# Interface edits in a nanobody against a Pam3 gp18 domain protein

The target was a cyanophage baseplate Pam3 plug gp18 domain-containing protein from Erwiniaceae.

Target sequence: MTITEIPLTPDNQLFDISINNIDYKMRIIWRESGWFLDLQNSDGADIIAGIPLVTGADLVAQYAYLQLGFGLWLFSDSSGNTAPGQYDLGYTAHLCIITEAA

Starting nanobody, numbered sequentially: QLQLVESGGGLVQAGGSLRLSCTASGSTKEMGWFRQGPGKEREFVAVIEWDGSDRYYVDSVKGRFTISRDNAKNTLYLQMNSLKSEDTAVYYCAATIAGLMTFTYWGKGTRVTVSS

Co-folded model of the target and the binder:
Amino acid sequence: MTITEIPLTPDNQLFDISINNIDYKMRIIWRESGWFLDLQNSDGADIIAGIPLVTGADLVAQYAYLQLGFGLWLFSDSSGNTAPGQYDLGYTAHLCIITEAA
Amino acid sequence: QLQLVESGGGLVQAGGSLRLSCTASGSTKEMGWFRQGPGKEREFVAVIEWDGSDRYYVDSVKGRFTISRDNAKNTLYLQMNSLKSEDTAVYYCAATIAGLMTFTYWGKGTRVTVSS
């Protein structure tokens, strides 16, 4: 496996990303009490919307039927922190892509 | 159905060491350790590739814990050194057959208590 960090800031953001040579867009939004991720195709249409950014599991595990070919994990520098606060994203909370070596 | 059985938990003094084991009933891709402290959610500790080539640790255990596996015995290990009270938890073995750290198989856990 290969673990690659997505460099984020604690801001609402929309950016292009290539995973396994496939182009996606990711939208990161703070909503009331948490950070959320929308995974979009290169045209901006939602593939998966409203993924809560939390630690402890593969964020796309329930979407295995989509056969994305990658996993998503949030790691925290702080033990016991399951959800990043508004200012933690990119500083103490790290969103990572899990891919298989070819 | 893949089964995972942990062992090696116990009471240990702060600064001490403990080695956990997990025996799998069959072959796996990634295996990992998770833990759940009192009143906390289960959290990731470490993961190892099927051939031992890649290993990843949560920052709070880097340099203190070592994950390893012996595929001839279908056994996963966690060597825990320089233990702290914050390491007190139930430790769970986890495995995936599908890969990508999508852990669908879990043990029942083994309790580790670190006393001061």
């Amino acid at each position: 496996m290969t673990i690659t960090e997505i460099p984020l800031t604690p801001d609402n953001q929309l950016f292009d990303i290539s995973i396994n040579n496939i182009d996606y867009k990711m939208r990161i939004i703070w909503r009331e009490s948490g950070w959320f991720l929308d995974l979009q195709n290169s045209d901006g249409a939602d593939i998966i919307a409203g993924i809560p950014l939390v630690t402890g599991a593969d964020l796309v595990a329930q979407y295995a039927y989509l056969q994305l070919g990658f996993g998503l994990w949030l790691f925290s520098d702080s033990s016991g922190n399951t959800a990043p606060g508004q200012y933690d994203l990119g500083y103490t909370a790290h969103l990572c892509i899990i891919t298989e070596a070819a | 159905q893949l089964q995972l059985v942990e062992s090696g938990g116990g009471l240990v003094q702060a600064g001490g060491s403990l080695r956990l084991s997990c025996t799998a009933s069959g072959s796996t891709k990634e295996m990992g350790w998770f833990r759940q402290g009192p009143g906390k959610e289960r959290e990731f500790v470490a993961v190892i590739e099927w051939d031992g080539s890649d290993r990843y640790y949560v920052d709070s255990v880097k340099g203190r814990f070592t994950i390893s596996r012996d595929n001839a015995k279908n056994t996963l290990y966690l060597q825990m050194n320089s233990l702290k009270s914050e390491d007190t938890a139930v430790y769970y073995c986890a495995a995936t057959i599908a890969g990508l750290m999508t852990f669908t198989y879990w043990g029942k856990g083994t309790r580790v208590t670190v006393s001061s």

All structures and outcomes below were computed, and none was measured in an experiment.

## Leucine 100 to phenylalanine, methionine 101 to arginine

Together, these edits were predicted to strongly disfavor complex formation. In the starting binder, Leu100 lay against target Gly69, Phe70, Thr99 and Glu100, while Met101 touched target Met1, Trp73, Phe75 and Ile98. The variant could not be placed reliably, perhaps because arginine brought a charge among nonpolar side chains. The start remained the working design.

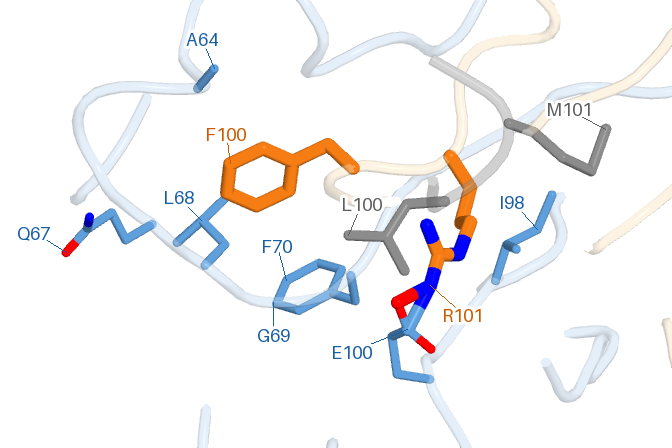
Leucine 100 to phenylalanine and methionine 101 to arginine, with old side chains gray, new ones orange, and target residues including Phe70 and Ile98 blue. Dashes in these pictures mark polar contacts in a single prediction; some don't hold up in repeat predictions, and the text doesn't count them.

## Aspartate 54 to leucine, leucine 100 to phenylalanine

Predicted affinity increased relative to the working design. Binder Asp54 had only grazed target Met1, whereas Leu54 gave both Met1 and Ile3 a nonpolar partner. Binder Phe100 still met target Gly69, Phe70 and Glu100, though not Thr99. Either edit could have supplied the gain, and both were carried forward.

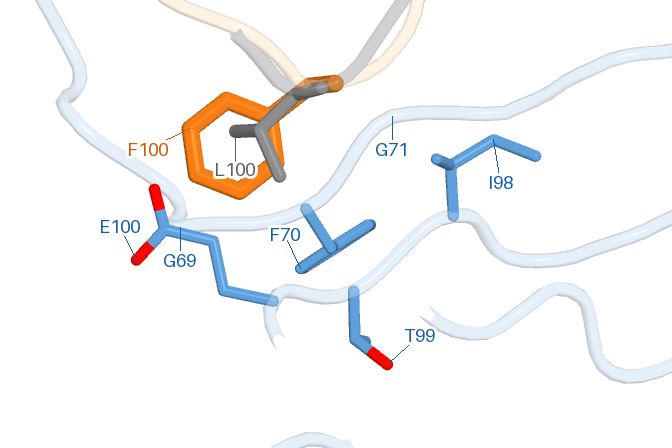
Leucine 100 to phenylalanine, beside target Gly69, Phe70 and Glu100.

## Tyrosine 56 to phenylalanine, phenylalanine 100 to leucine

These edits severely undermined the modelled interaction and were dropped. Binder Tyr56 had rested on target Ile3 and Phe75, and Phe100 on the target loop around Phe70. No dependable binding mode emerged. The contacts did not explain so large a loss, since position 56 kept its ring and the start had accommodated leucine at 100.

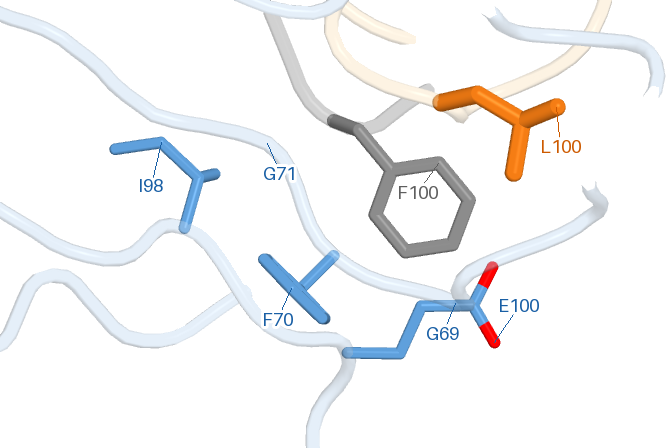
Phenylalanine 100 to leucine, superimposed on the earlier pose near target Gly69 and Phe70.

## Tyrosine 56 to phenylalanine, threonine 102 to histidine

This variant's predicted hold on the target was neither appreciably firmer nor looser, and the working design stood. Binder Phe56 retained contact with target Ile3 and Phe75, suggesting that the hydroxyl was dispensable. Binder His102, like threonine, hydrogen-bonded to target Asp58, but leaned on that residue instead of Ala61. Binder Phe100 gained a backbone hydrogen bond to target Glu100.

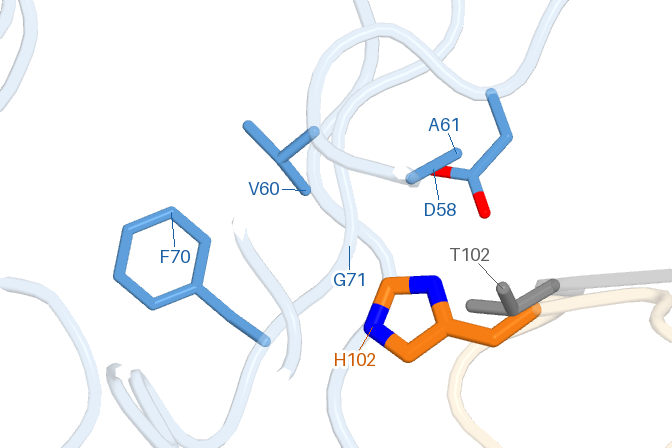
Threonine 102 to histidine, with target Asp58 and Ala61.

## Threonine 102 to arginine

This edit was predicted to strongly favor complex formation. Binder Arg102 replaced threonine's hydrogen bond to target Asp58 with a salt bridge while staying against target Ala61. Pairing a positive side chain with the carboxylate probably accounted for the gain, and arginine entered the working design.

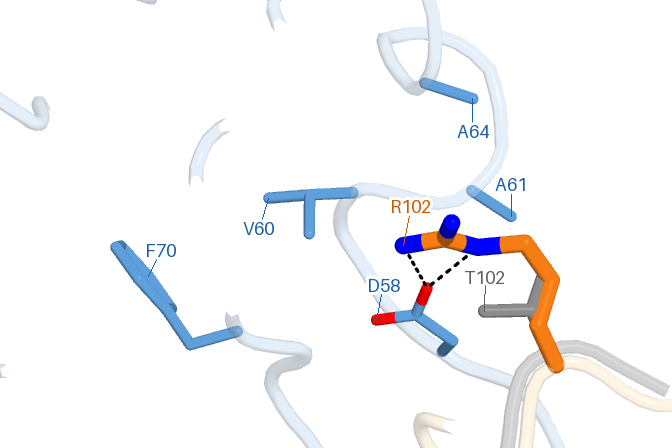
Threonine 102 to arginine, with target Asp58, Ala61 and Phe70.

## Tyrosine 56 to tryptophan, methionine 101 to arginine

Computed affinity decreased sharply, and neither edit was kept. Binder Tyr56 and Met101 had both touched target Phe75, the methionine also forming a backbone hydrogen bond to target Trp73. The variant's position was uncertain. Arginine at 101 again accompanied a large loss, consistent with an unfavorable buried charge, although its effect was not isolated.

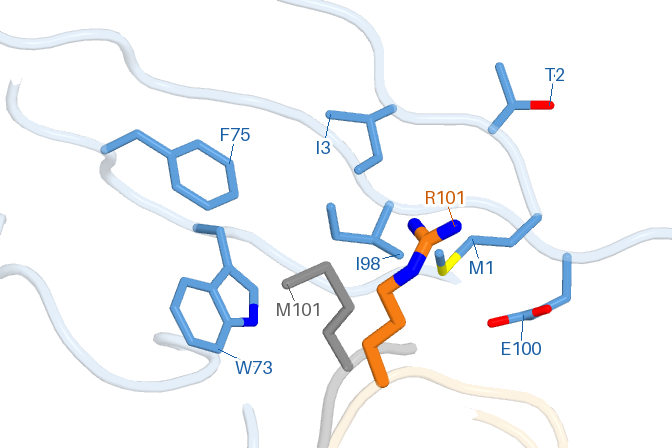
Methionine 101 to arginine, superimposed on the earlier pose among target Met1, Trp73, Phe75 and Ile98.

## Methionine 101 to phenylalanine

This single edit greatly undermined the predicted interaction and was discarded. Binder Met101 had fitted among target Met1, Trp73, Phe75 and Ile98, but phenylalanine yielded no reliable complex. Hydrophobicity alone thus seemed insufficient: a rigid ring may not fit where a slender, flexible chain did.

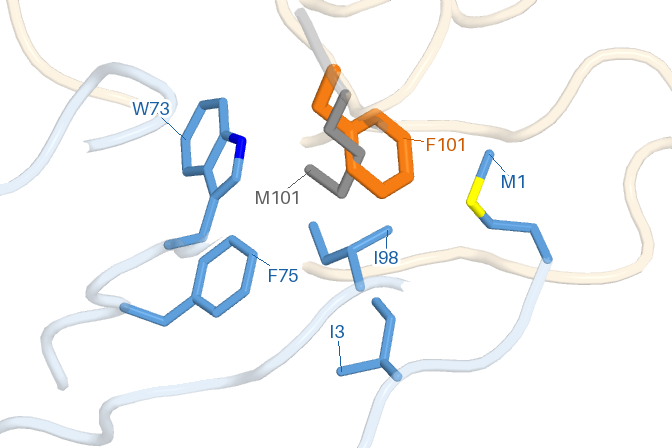
Methionine 101 to phenylalanine, among target Met1, Trp73, Phe75 and Ile98.

## Glutamate 30 to tyrosine, phenylalanine 100 to asparagine

Judged against the working design, the modelled hold was far looser, and the variant was set aside. Binder Glu30 had touched target Met1 near the like-charged Glu100, while binder Phe100 had covered target Gly69 and Phe70. The new contacts could not be assigned with confidence. Lost nonpolar surface at 100, added bulk at 30, or both may have been responsible.

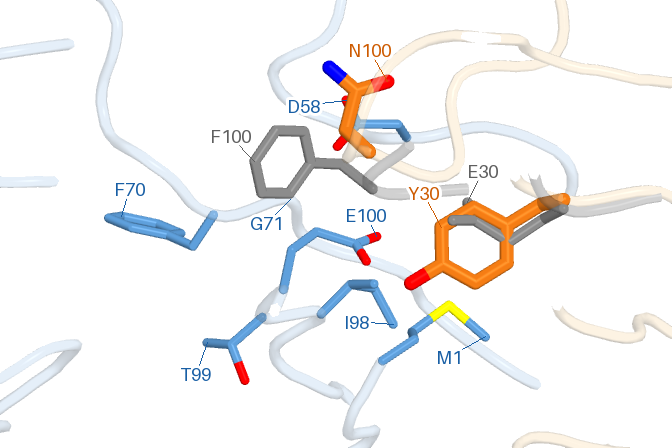
Glutamate 30 to tyrosine and phenylalanine 100 to asparagine, superimposed on the earlier pose near target Met1, Phe70 and Glu100.

## Tyrosine 56 to tryptophan

This edit was predicted to leave complex formation essentially unaffected and was not adopted. Binder Trp56 lay on target Ile3 and Phe75 as tyrosine had, and binder Leu54 picked up contact with that isoleucine. Tolerance of the larger ring implicated arginine 101 in the earlier loss when the two were combined.

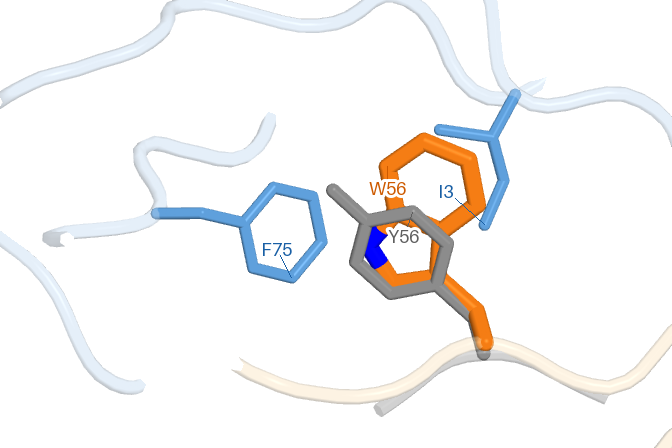
Tyrosine 56 to tryptophan, beside target Ile3 and Phe75.

## Phenylalanine 100 to tyrosine

Predicted affinity was roughly maintained. Binder Tyr100 reproduced the packing against target Gly69, Phe70 and Glu100, along with the backbone hydrogen bond to the last. The hydroxyl apparently added little, and the working design kept phenylalanine.

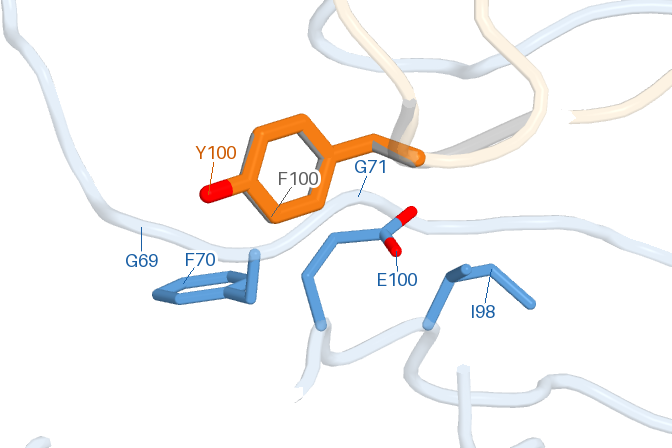
Phenylalanine 100 to tyrosine, beside target Gly69, Phe70 and Glu100.

## Glutamate 30 to aspartate, tryptophan 50 to glycine

These edits undermined the computed interaction and were not retained. Binder Asp30, like glutamate, touched target Met1 and sat near the negative charge of target Glu100. Neither residue at binder position 50 contacted the target consistently. The contacts therefore left the loss unexplained, although glycine might have loosened the binder's local structure.

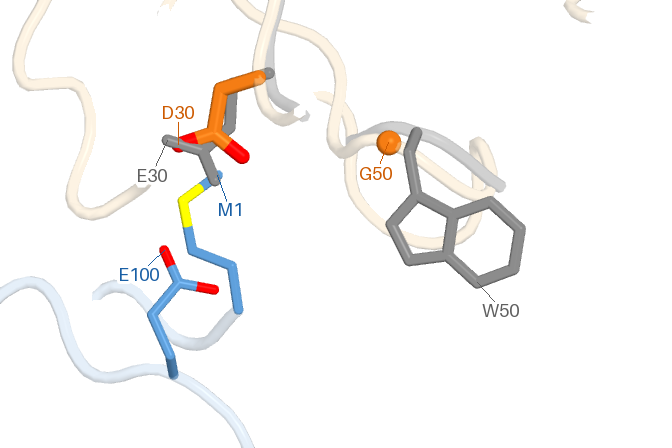
Glutamate 30 to aspartate and tryptophan 50 to glycine, with target Met1 and Glu100.

## Arginine 102 to glycine

The variant's predicted hold was far looser, so arginine stayed. Glycine removed the side chain that had paired with target Asp58 and rested on Ala61, and no trustworthy arrangement was obtained. The missing salt bridge was a plausible cause, possibly compounded by greater backbone flexibility.

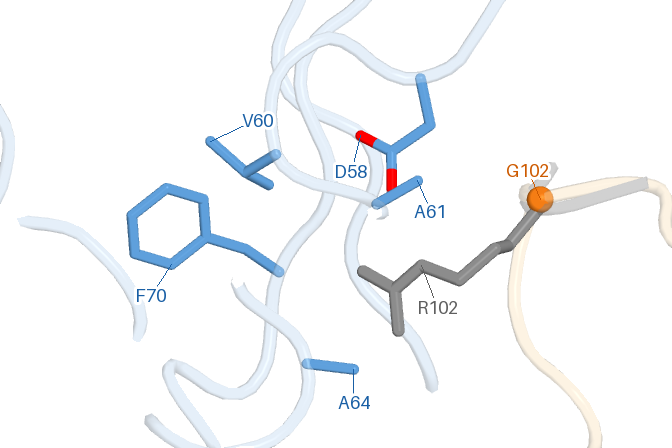
Arginine 102 to glycine, superimposed on the earlier pose near target Asp58 and Ala61.

## Tyrosine 56 to isoleucine

This edit was computed to strongly disfavor complex formation and was rejected. Binder Ile56 still touched target Ile3 but no longer reached Phe75, and a contact gained between binder Leu54 and target Ile3 did not compensate. Spanning both target residues appeared to require an aromatic ring.

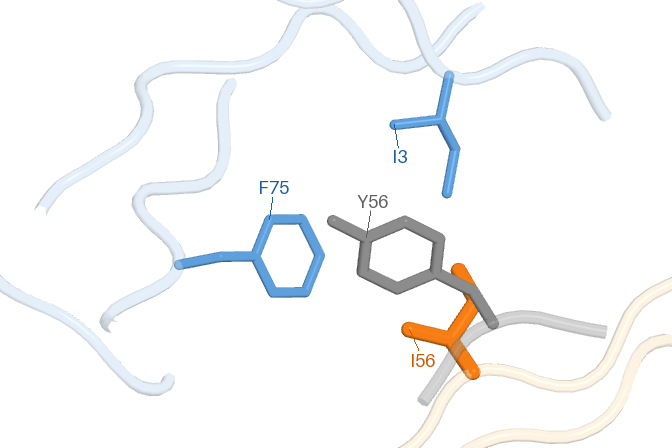
Tyrosine 56 to isoleucine, beside target Ile3 and Phe75.

## Glutamate 49 to aspartate, isoleucine 97 to threonine

Modelled affinity increased, and both edits joined the working design. Binder Asp49 stayed against target Met1, losing glutamate's hydrogen bond to that residue's backbone but also its proximity to the like-charged target Glu100. Binder Leu54 gained contacts with target Thr2 and Ile3, while binder position 97 had no persistent contact before or after. Reduced repulsion may have helped, but neither edit was tested alone.

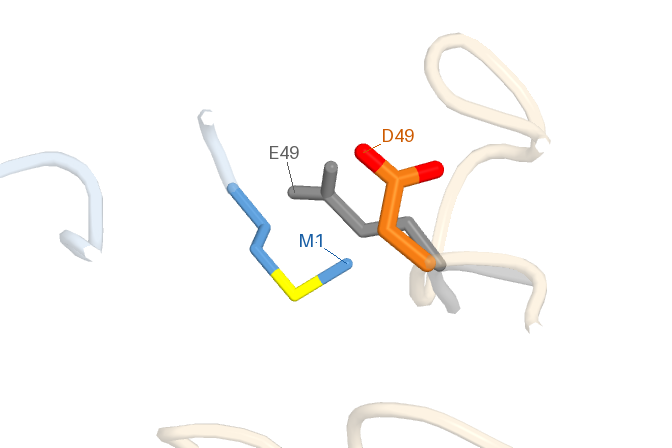
Glutamate 49 to aspartate, beside target Met1.

## Valine 47 to leucine, leucine 54 to valine

The predicted interaction was undermined, and neither edit was carried forward. Binder residue 47 exchanged target Met1 for Ile3 and Phe75, while the shorter binder Val54 kept target Met1 but lost Thr2 and Ile3. Binder Met101 also reached target Ile3. This rearranged packing seemingly suited the target's amino terminus less well.

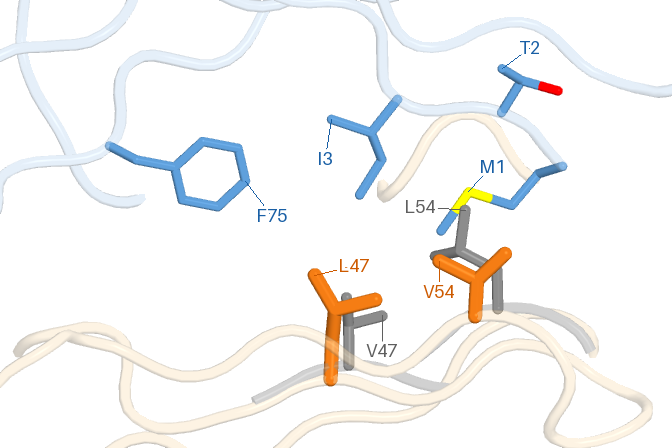
Valine 47 to leucine and leucine 54 to valine, with target Met1, Thr2, Ile3 and Phe75.

## Phenylalanine 100 to methionine

Against the working design, the computed hold was looser, and phenylalanine was retained. Binder Met100 preserved the contacts with target Gly69, Phe70 and Glu100, including the backbone hydrogen bond, so these did not explain the decline. A flat, rigid ring may have matched the surface better.

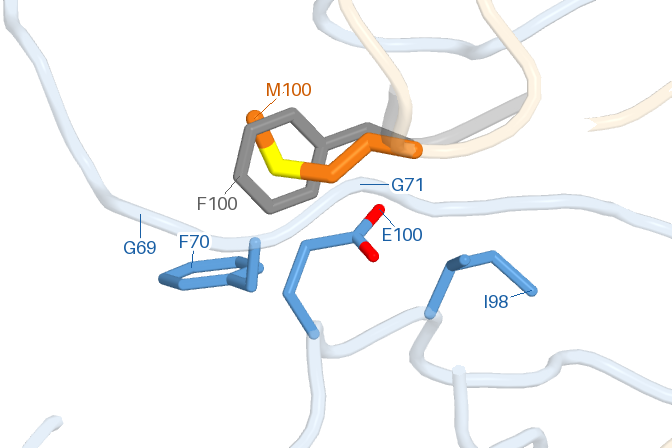
Phenylalanine 100 to methionine, beside target Gly69, Phe70 and Glu100.

## The final design and the target's preferences

The highest-ranked design combined glutamate 49 to aspartate, aspartate 54 to leucine, isoleucine 97 to threonine, leucine 100 to phenylalanine and threonine 102 to arginine. Its interface was modelled with confidence, and its predicted binding far exceeded that of the start.

Final sequence: QLQLVESGGGLVQAGGSLRLSCTASGSTKEMGWFRQGPGKEREFVAVIDWDGSLRYYVDSVKGRFTISRDNAKNTLYLQMNSLKSEDTAVYYCAATTAGFMRFTYWGKGTRVTVSS

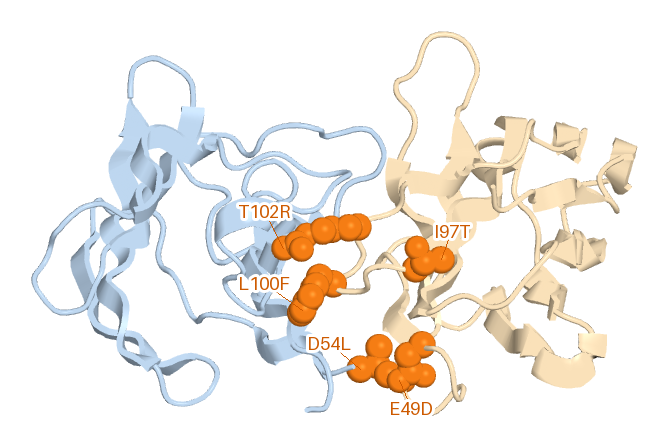
The whole final complex, with the target pale blue, the binder pale orange and side chains differing from the start as orange spheres.

The predictions favored a largely nonpolar interface supported by a salt bridge. In the binder's third complementarity-determining loop, they favored phenylalanine or tyrosine at 100 against target Gly69 and Phe70, flexible methionine at 101 among target Met1, Trp73, Phe75 and Ile98, and arginine at 102 opposite target Asp58. Binder position 56 was best served by an aromatic ring spanning target Ile3 and Phe75. Binder Leu54 and Asp49 suited the target's amino terminus, although both were assessed only in paired edits. Binder Phe34, Phe44 and Phe103 also met target Trp73 but were never varied.

The predictions argued against arginine or phenylalanine at binder position 101, glycine at 102, isoleucine at 56 and methionine at 100. Variants with leucine restored or asparagine introduced at 100, glycine at 50 or valine at 54 also fared worse, though each carried a second edit that may have contributed.